# Antibody variants against an Actinomycetes multi-ubiquitin domain-containing protein

The target is a multi-ubiquitin domain-containing protein from Actinomycetes: MTAVSQELSKKKKDKEYKVVINGTETFLEHDRITYEELGELAFPGHDPAAMFTVTYRHADPSHGGKASGTLVAGESVKVKKKGTEFHVRLTTRS

The starting antibody Fv, with heavy and light chains each numbered sequentially: VH: EVQLVQSGAEVKKPGSSVKVSCKASGGTFSGSVISWVRQAPGQGLEWMGGILPNHGKANYAQKFQGRVTITADESTSTAYMELSSLRSEDTAVYYCARFPFGLARDRGISWGQGTLVTVSS VL: NFMLTQPHSVSESPGKTVTISCTRSSGSIGSAVVYWYQQRPGSAPTTVIYRDDERPSGVPDRFSGSIDSSSNSASLTISGLKTEDEADYYCQSYDVDLNIRVFGGGTKLTVL

Predicted starting complex, target first:
Amino acid sequence: MTAVSQELSKKKKDKEYKVVINGTETFLEHDRITYEELGELAFPGHDPAAMFTVTYRHADPSHGGKASGTLVAGESVKVKKKGTEFHVRLTTRS
Amino acid sequence: EVQLVQSGAEVKKPGSSVKVSCKASGGTFSGSVISWVRQAPGQGLEWMGGILPNHGKANYAQKFQGRVTITADESTSTAYMELSSLRSEDTAVYYCARFPFGLARDRGISWGQGTLVTVSS
Amino acid sequence: NFMLTQPHSVSESPGKTVTISCTRSSGSIGSAVVYWYQQRPGSAPTTVIYRDDERPSGVPDRFSGSIDSSSNSASLTISGLKTEDEADYYCQSYDVDLNIRVFGGGTKLTVL
């Protein structure tokens, strides 16, 4: 029982991904997050027409990704178990 | 405790379209993905697509790509699913569901009551 | 993308234990979390298991979930079966590469 419980707990822990969005810790249940999700998390209830500037660092560069960069609408990034950081800013259109 | 209330049953002819609504009461759609899942008579649950309500970004199952349009109106806390070019095999109960968008610490899953859409000639 | 395969039906007597499997066809079952839903006839689904093995408030502790990496499957176990447990049960996971939700085919549980 105890050994099986420890193994299952480790596998469940391996499914959590700790990221930081504008200085706030956020726990994801999978290893990918989109521009749109980041906008929603950073600015809950934002205007539907809102545009964002999204930058990231310490992401997972495997499978053709980058460790740092920017995201635009429709893009996503693979994150590490911990250490991936995002900065999300509202962009004024004018 | 967000409750999802769907529009009433519809009877449609082949080749027409249907638009089903899903209104949140007791809360908003913020911090969620609103999904549409259908169930044909005697069959299982089939995910059709989902939307981030504030952004309006929708994602669709490949099977429905090109026939389904999912939209949301955050000001009324209402999501919509429109299925076009209806066929008899589209007869099903259509559910909306609120799912957390990949947040490990969000446990808020809600299902609407379902909307029966019958397609017959 | 992948499929989740469940047995079409299972049956067992009141008071006994049943296990419903959910096998992932490609990629690891451990790459995303698994949810379990109960659907009684004529009703919308309700959640009985979050995130592989967690129970929502109000779900009896006789419902449990587990993951088996060696068989690439998730399982829902219901002990102390009651006639009210007679329902359809669905597993659900994510295809994280395609950003889509995948449902299992469903299992009809009959309590005899």

All structures and effects on binding here are computed predictions, not measurements.

## The light chain loops and heavy CDR3

What happens with light I29M + light R51G? By the model, this variant is less likely to bind than the starting design. Light Ile29 only grazes the target's Lys15, but light Arg51 forms salt bridges with target Glu16 and Glu29, despite the like charge of target Lys12 nearby. The variant has no reliable predicted pose. Losing the arginine's charge is a plausible cause, though the trial does not separate the swaps.

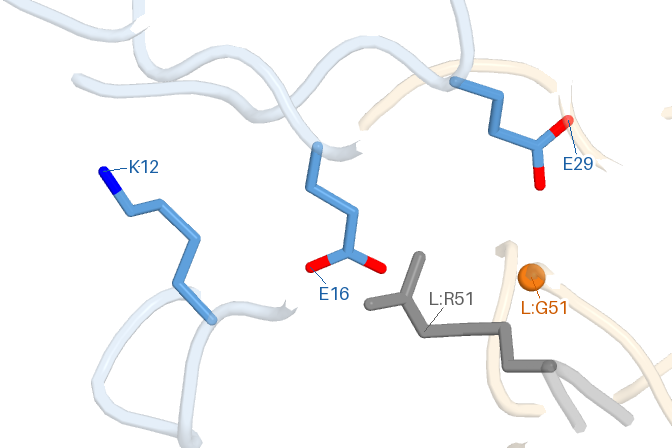
Light R51G near target Lys12, Glu16 and Glu29, with the old side chain gray, the new residue orange and the target's residues blue. In every panel, a dashed line is a polar contact in that particular model; only those that persist from model to model count as bonds in the text.

How does heavy G102M + light Y94P fare? The model again finds binding less likely, so the starting design stays. Heavy Gly102 makes a backbone hydrogen bond with the target's Glu29, and light Tyr94 rests against target His30. Methionine may crowd its loop, or proline may distort its own while removing an aromatic contact, but the variant's placement is too uncertain to tell.

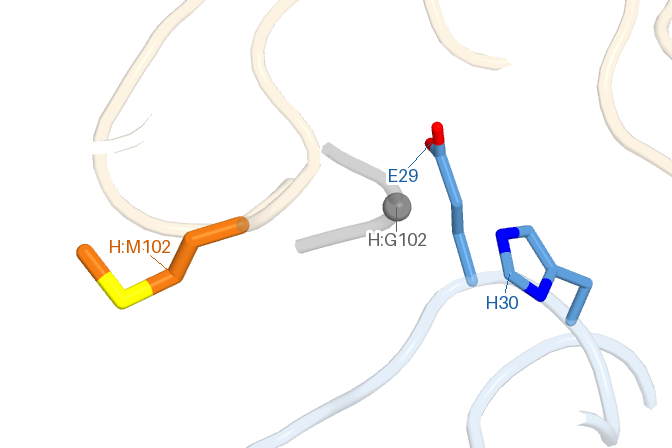
Heavy G102M, with the designs superimposed, beside target Glu29 and His30.

What about heavy G102S + heavy A104N? This pair is more likely to bind, by the model, and becomes the best design so far. The pose shifts. Heavy Ser102 gives up glycine's bond to target Glu29 and only brushes Thr26 and Phe27. Heavy Asn104 still touches target Phe27, but the backbone hydrogen bond that alanine made there passes to heavy Leu103, which leaves target Leu41 to lie against Phe27.

Elsewhere, heavy Asn54 gains a hydrogen bond to the backbone of target His46, and heavy Arg105 loses its salt bridge to target Glu16. The loop may fit the target's strand better in this alignment, though neither swap can take the credit alone.

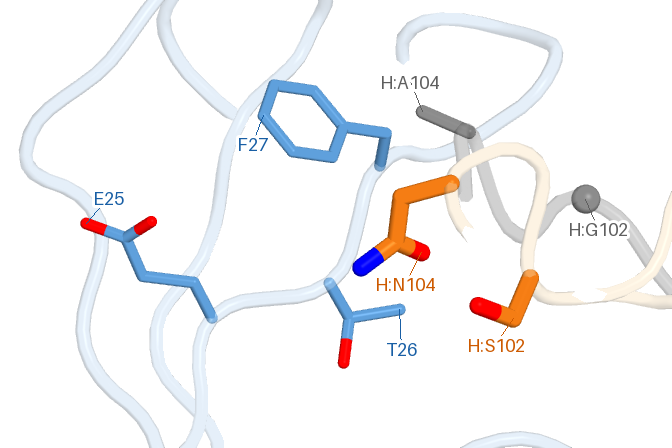
Heavy G102S + heavy A104N, with the designs superimposed, beside target Glu25, Thr26 and Phe27.

What does light V96Y do to this new design? It makes binding far less likely in the model. Light Val96 sits against the target's His30 and Arg32, and with tyrosine no dependable complex emerges. The ring is probably too large for a spot that suits a compact side chain.

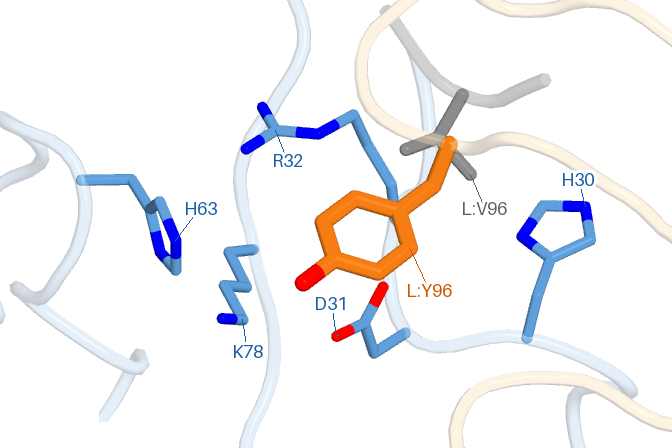
Light V96Y near target His30, Asp31 and Arg32.

And heavy L103I + light V96Y together? This variant is also far less likely to bind than the best design so far, by the model. Heavy Leu103 lies along target Phe27, Leu28 and Glu29, bonded to the backbone of Phe27. The new contacts are uncertain, and since light V96Y is very costly by itself, the trial says little about isoleucine.

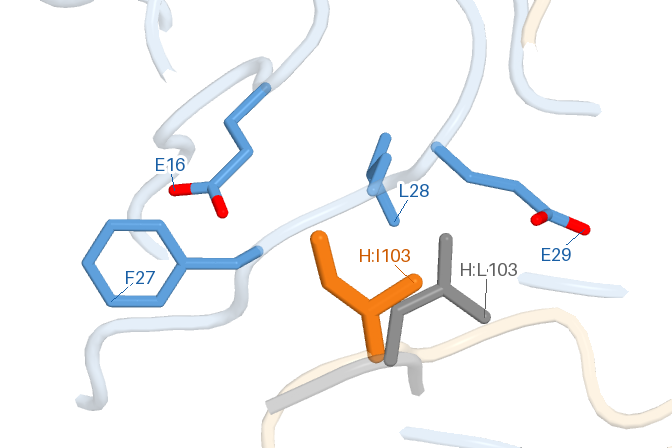
Heavy L103I near target Glu16, Phe27, Leu28 and Glu29.

## Light CDR2 and the target's acidic helix

What comes of light R51F? The predicted chance of binding falls steeply. In the best design so far, light Arg51 lies against the target's Glu16 and forms a salt bridge with it. Phenylalanine offers bulk without charge, which probably leaves that glutamate poorly partnered, and the model cannot place the variant with confidence.

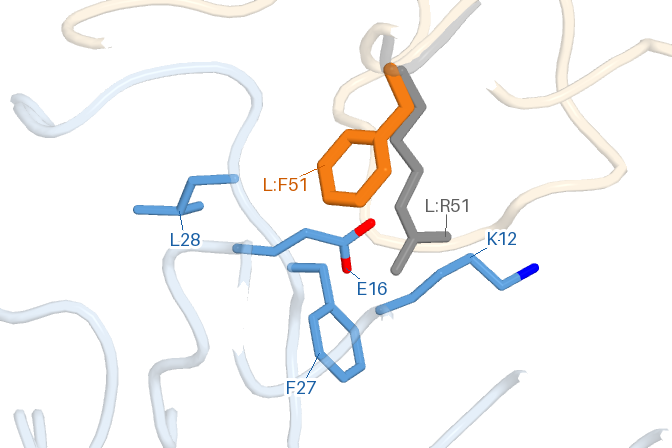
Light R51F, with the designs superimposed, near target Lys12, Glu16, Phe27 and Leu28.

How does heavy F101T compare? By the model, it is far less likely to bind. Heavy Phe101 covers Glu37, Glu40 and Leu41 on the target's helix, where the leucine and the glutamates' carbon stems offer a nonpolar surface. Threonine yields no trustworthy pose and may be too short and polar to cover that patch.

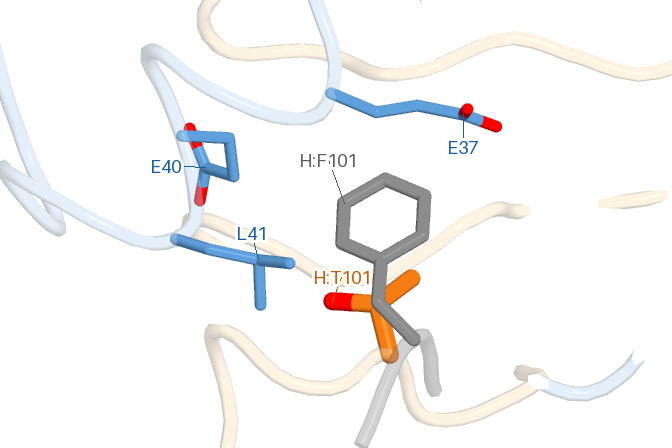
Heavy F101T, with the designs superimposed, beside target Glu37, Glu40 and Leu41.

What if the swap is light R51Q? Binding is less likely, by the model, though the drop is smaller than with phenylalanine. Glutamine can form hydrogen bonds but cannot replace the salt bridge to target Glu16, and its pose is unresolved. Every replacement tried for light Arg51 removes the positive charge, which suggests that the charge matters.

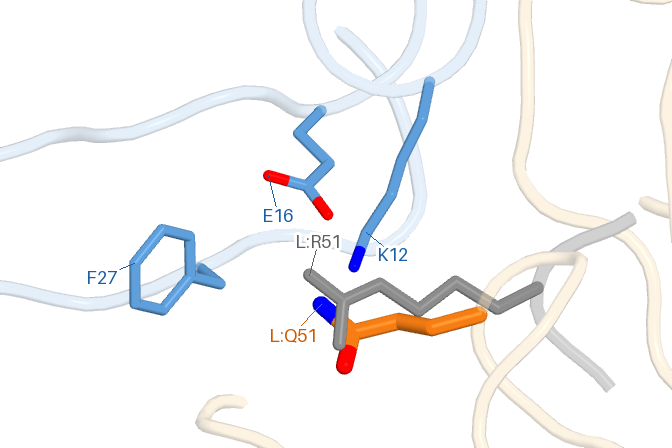
Light R51Q near target Lys12, Glu16 and Phe27.

Where does light D53W + light R101N lead? The model rates it far less likely to bind. In the best design so far, light Asp53 forms a salt bridge with target Lys15, as light Arg101 does with target Glu29. Both swaps remove a complementary charge and no clear pose remains, so either or both could be responsible.

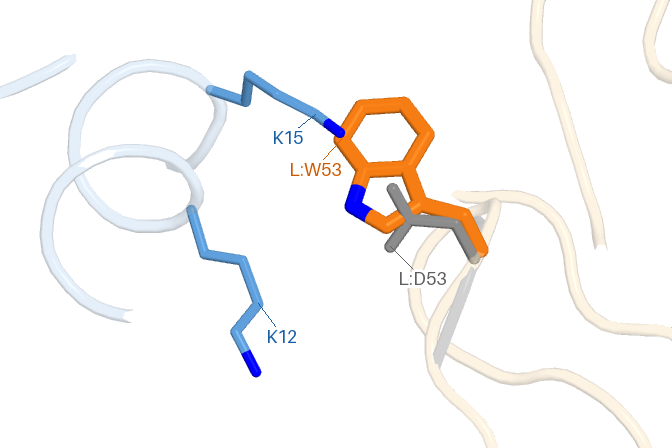
Light D53W, with the designs superimposed, near target Lys12 and Lys15.

## Heavy CDR1 and CDR2

What is the effect of heavy G31K? Binding becomes far less likely, according to the model. The backbone of heavy Gly31 makes a hydrogen bond to the target's Glu40. Lysine might seem a natural partner for that acid, yet it gives no convincing complex. The close approach may depend on glycine's small size or flexibility.

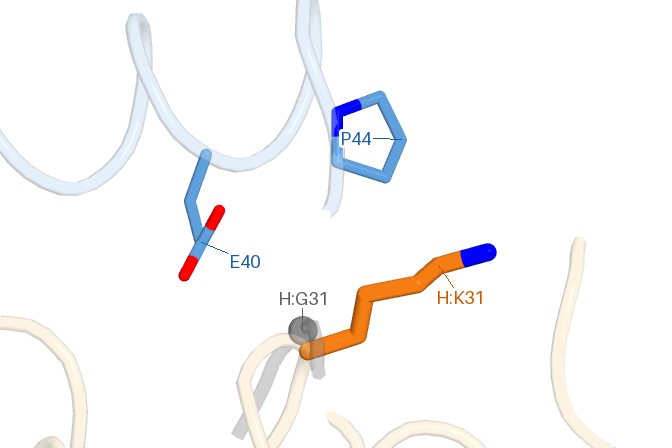
Heavy G31K near target Glu40 and Pro44.

How does heavy H55F turn out? The model finds it more likely to bind, and the swap is carried forward. Heavy His55 touches target Glu36 and His46, with hydrogen bonds to His46 and the backbone of Glu36. Phenylalanine gives up those bonds but keeps the packing and reaches target Phe52, suggesting that this site prefers a nonpolar ring.

Next door, heavy Asn54 trades its bond to the backbone of target His46 for packing against Glu40 and Gly45. Light Tyr35 also settles against target Glu29.

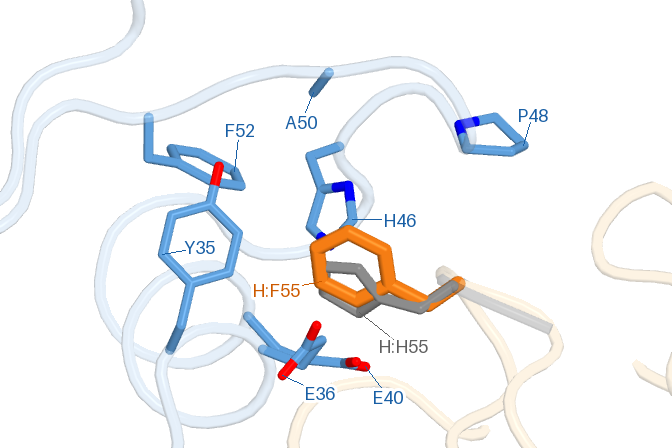
Heavy H55F among target Tyr35, Glu36, His46 and Phe52.

## Around the target's Glu29 and His30

What follows from heavy L103F + light V33Y? The pair is far less likely to bind than the best design so far, by the model. Heavy Leu103 pairs backbone to backbone with target Phe27, and light Val33 does so with target Glu29 while also touching Glu16. Larger rings could push these backbones apart, but without a reliable pose or separate swaps, the cause stays open.

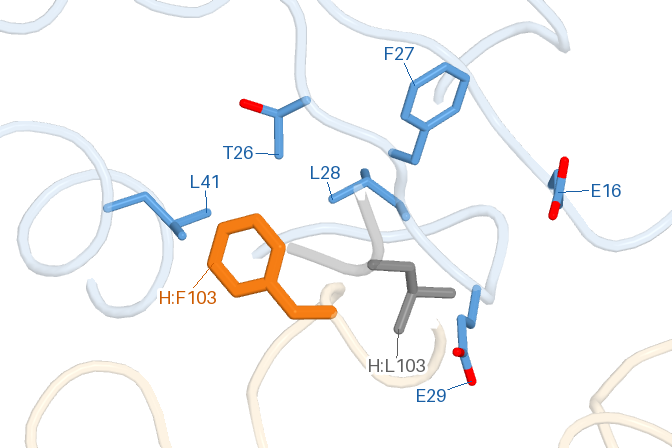
Heavy L103F near target Phe27, Leu28, Glu29 and Leu41.

What does light V96I change? It leaves the design far less likely to bind in the model. Isoleucine touches target His30 and Arg32 just as valine does, but light Val33 loses its backbone hydrogen bond to target Glu29. The extra carbon may nudge the light chain out of position. That fits the tyrosine result, although the contacts hardly explain so large a drop.

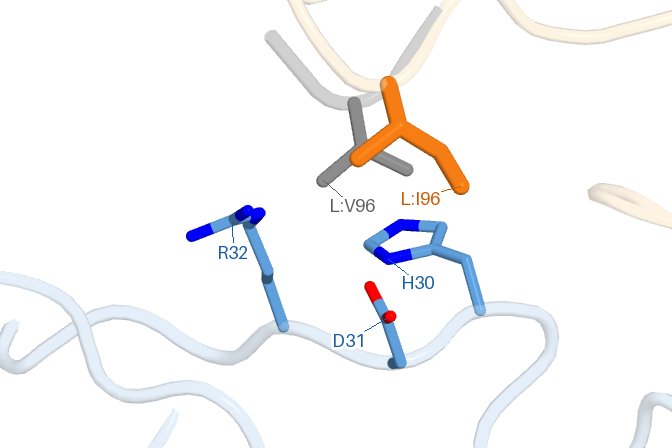
Light V96I beside target His30, Asp31 and Arg32.

## The target's helix, its adjoining loop and light CDR3

What happens with heavy F101L? By the model, this variant is far more likely to bind, and it becomes the best design so far. Leucine covers the same target residues as phenylalanine, Glu37, Glu40 and Leu41, while heavy Leu52 gains contact with Glu37. Taken with the threonine trial, this suggests that the patch needs a sizeable nonpolar side chain, and that leucine lets the helix sit more snugly than a rigid ring does.

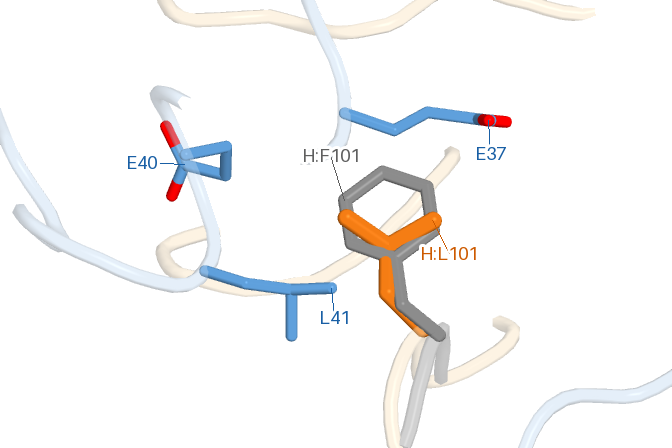
Heavy F101L beside target Glu37, Glu40 and Leu41.

How does heavy N54Y fare? The predicted likelihood of binding is about unchanged, and asparagine stays. Tyrosine keeps the packing against target Gly45 and His46 but drops the hydrogen bond to Glu40, and heavy Ser30 loses its bond to the backbone of target Gly45. Those bonds may be dispensable, or the ring may compensate for them.

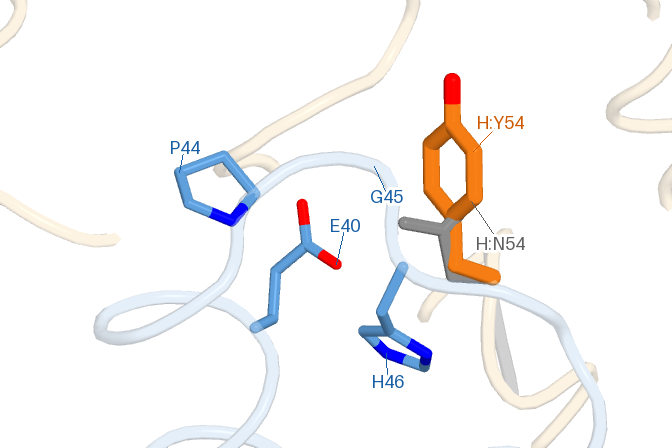
Heavy N54Y near target Glu40, Pro44, Gly45 and His46.

What about heavy N54T + light Y94R? The model judges binding far less likely. Heavy Thr54 keeps asparagine's contacts and adds a backbone hydrogen bond to target Glu40. Light Arg94 stays against target His30, adding a hydrogen bond to it and a salt bridge to target Glu37. The light chain also gains contact with target Lys15.

However, heavy Asn104 and Arg105 lose touch with target Thr26 and Thr24, and heavy Ser30 loses its bond to target Gly45. These losses may outweigh the gains, but the contacts do not settle why, or which swap is responsible.

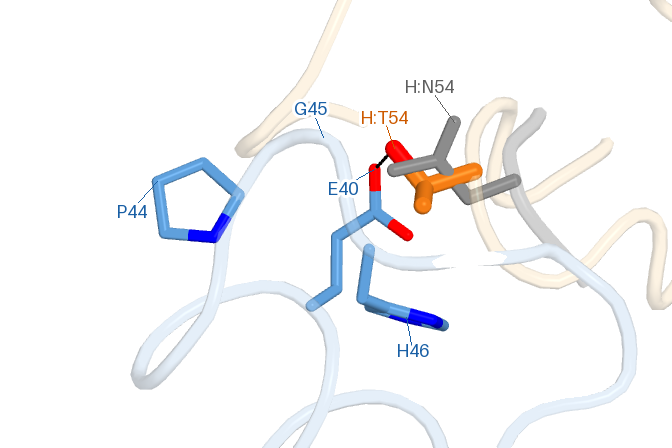
Heavy N54T near target Glu40, Pro44, Gly45 and His46.

What does light R101H do? It is far less likely to bind, by the model, and is not kept. Light Arg101 forms a salt bridge with the target's Glu29. Histidine is shorter and mostly uncharged at neutral pH, so it probably cannot hold that pairing, and the variant has no dependable pose.

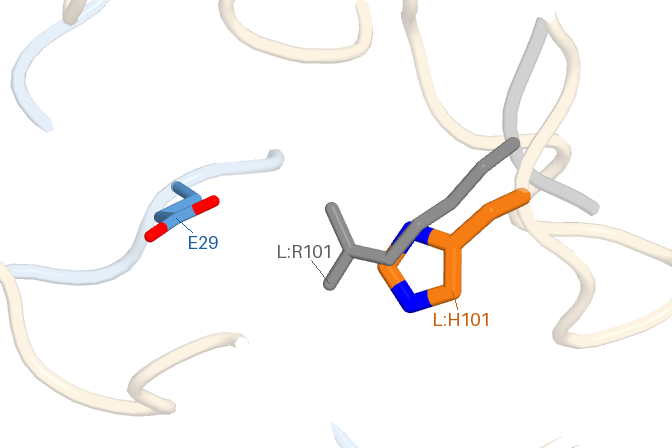
Light R101H near target Glu29.

## The whole interface

The best design overall carries H55F + F101L + G102S + A104N, all in the heavy chain. By the model, it is far more likely to bind than the starting design, and its interface is predicted with confidence.

Its sequence is: VH: EVQLVQSGAEVKKPGSSVKVSCKASGGTFSGSVISWVRQAPGQGLEWMGGILPNFGKANYAQKFQGRVTITADESTSTAYMELSSLRSEDTAVYYCARFPLSLNRDRGISWGQGTLVTVSS VL: NFMLTQPHSVSESPGKTVTISCTRSSGSIGSAVVYWYQQRPGSAPTTVIYRDDERPSGVPDRFSGSIDSSSNSASLTISGLKTEDEADYYCQSYDVDLNIRVFGGGTKLTVL

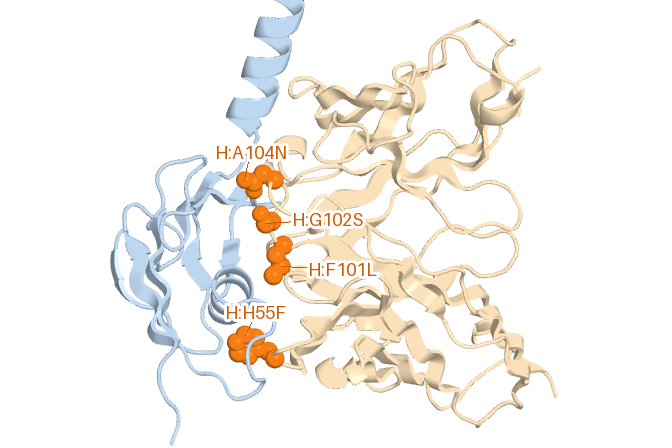
The whole final complex, with the target pale blue, the binder pale orange and the side chains that differ from the start as orange spheres.

What does this target want from a binder? Along its acidic helix, the predictions favor nonpolar packing: leucine at heavy 101 over target Glu37, Glu40 and Leu41, and phenylalanine at heavy 55 reaching target Phe52. Around target Phe27 and Glu29, they favor backbone pairing by heavy Leu103 and light Val33, with heavy Ser102 and Asn104 taken together. They also favor arginines at light 51 and 101, facing target Glu16 and Glu29.

Heavy 54 accepts either asparagine or tyrosine, but other positions look less forgiving. The predictions argue against neutralizing either of those arginines, enlarging light Val96, replacing heavy Gly31 with lysine or putting a small polar side chain at heavy 101.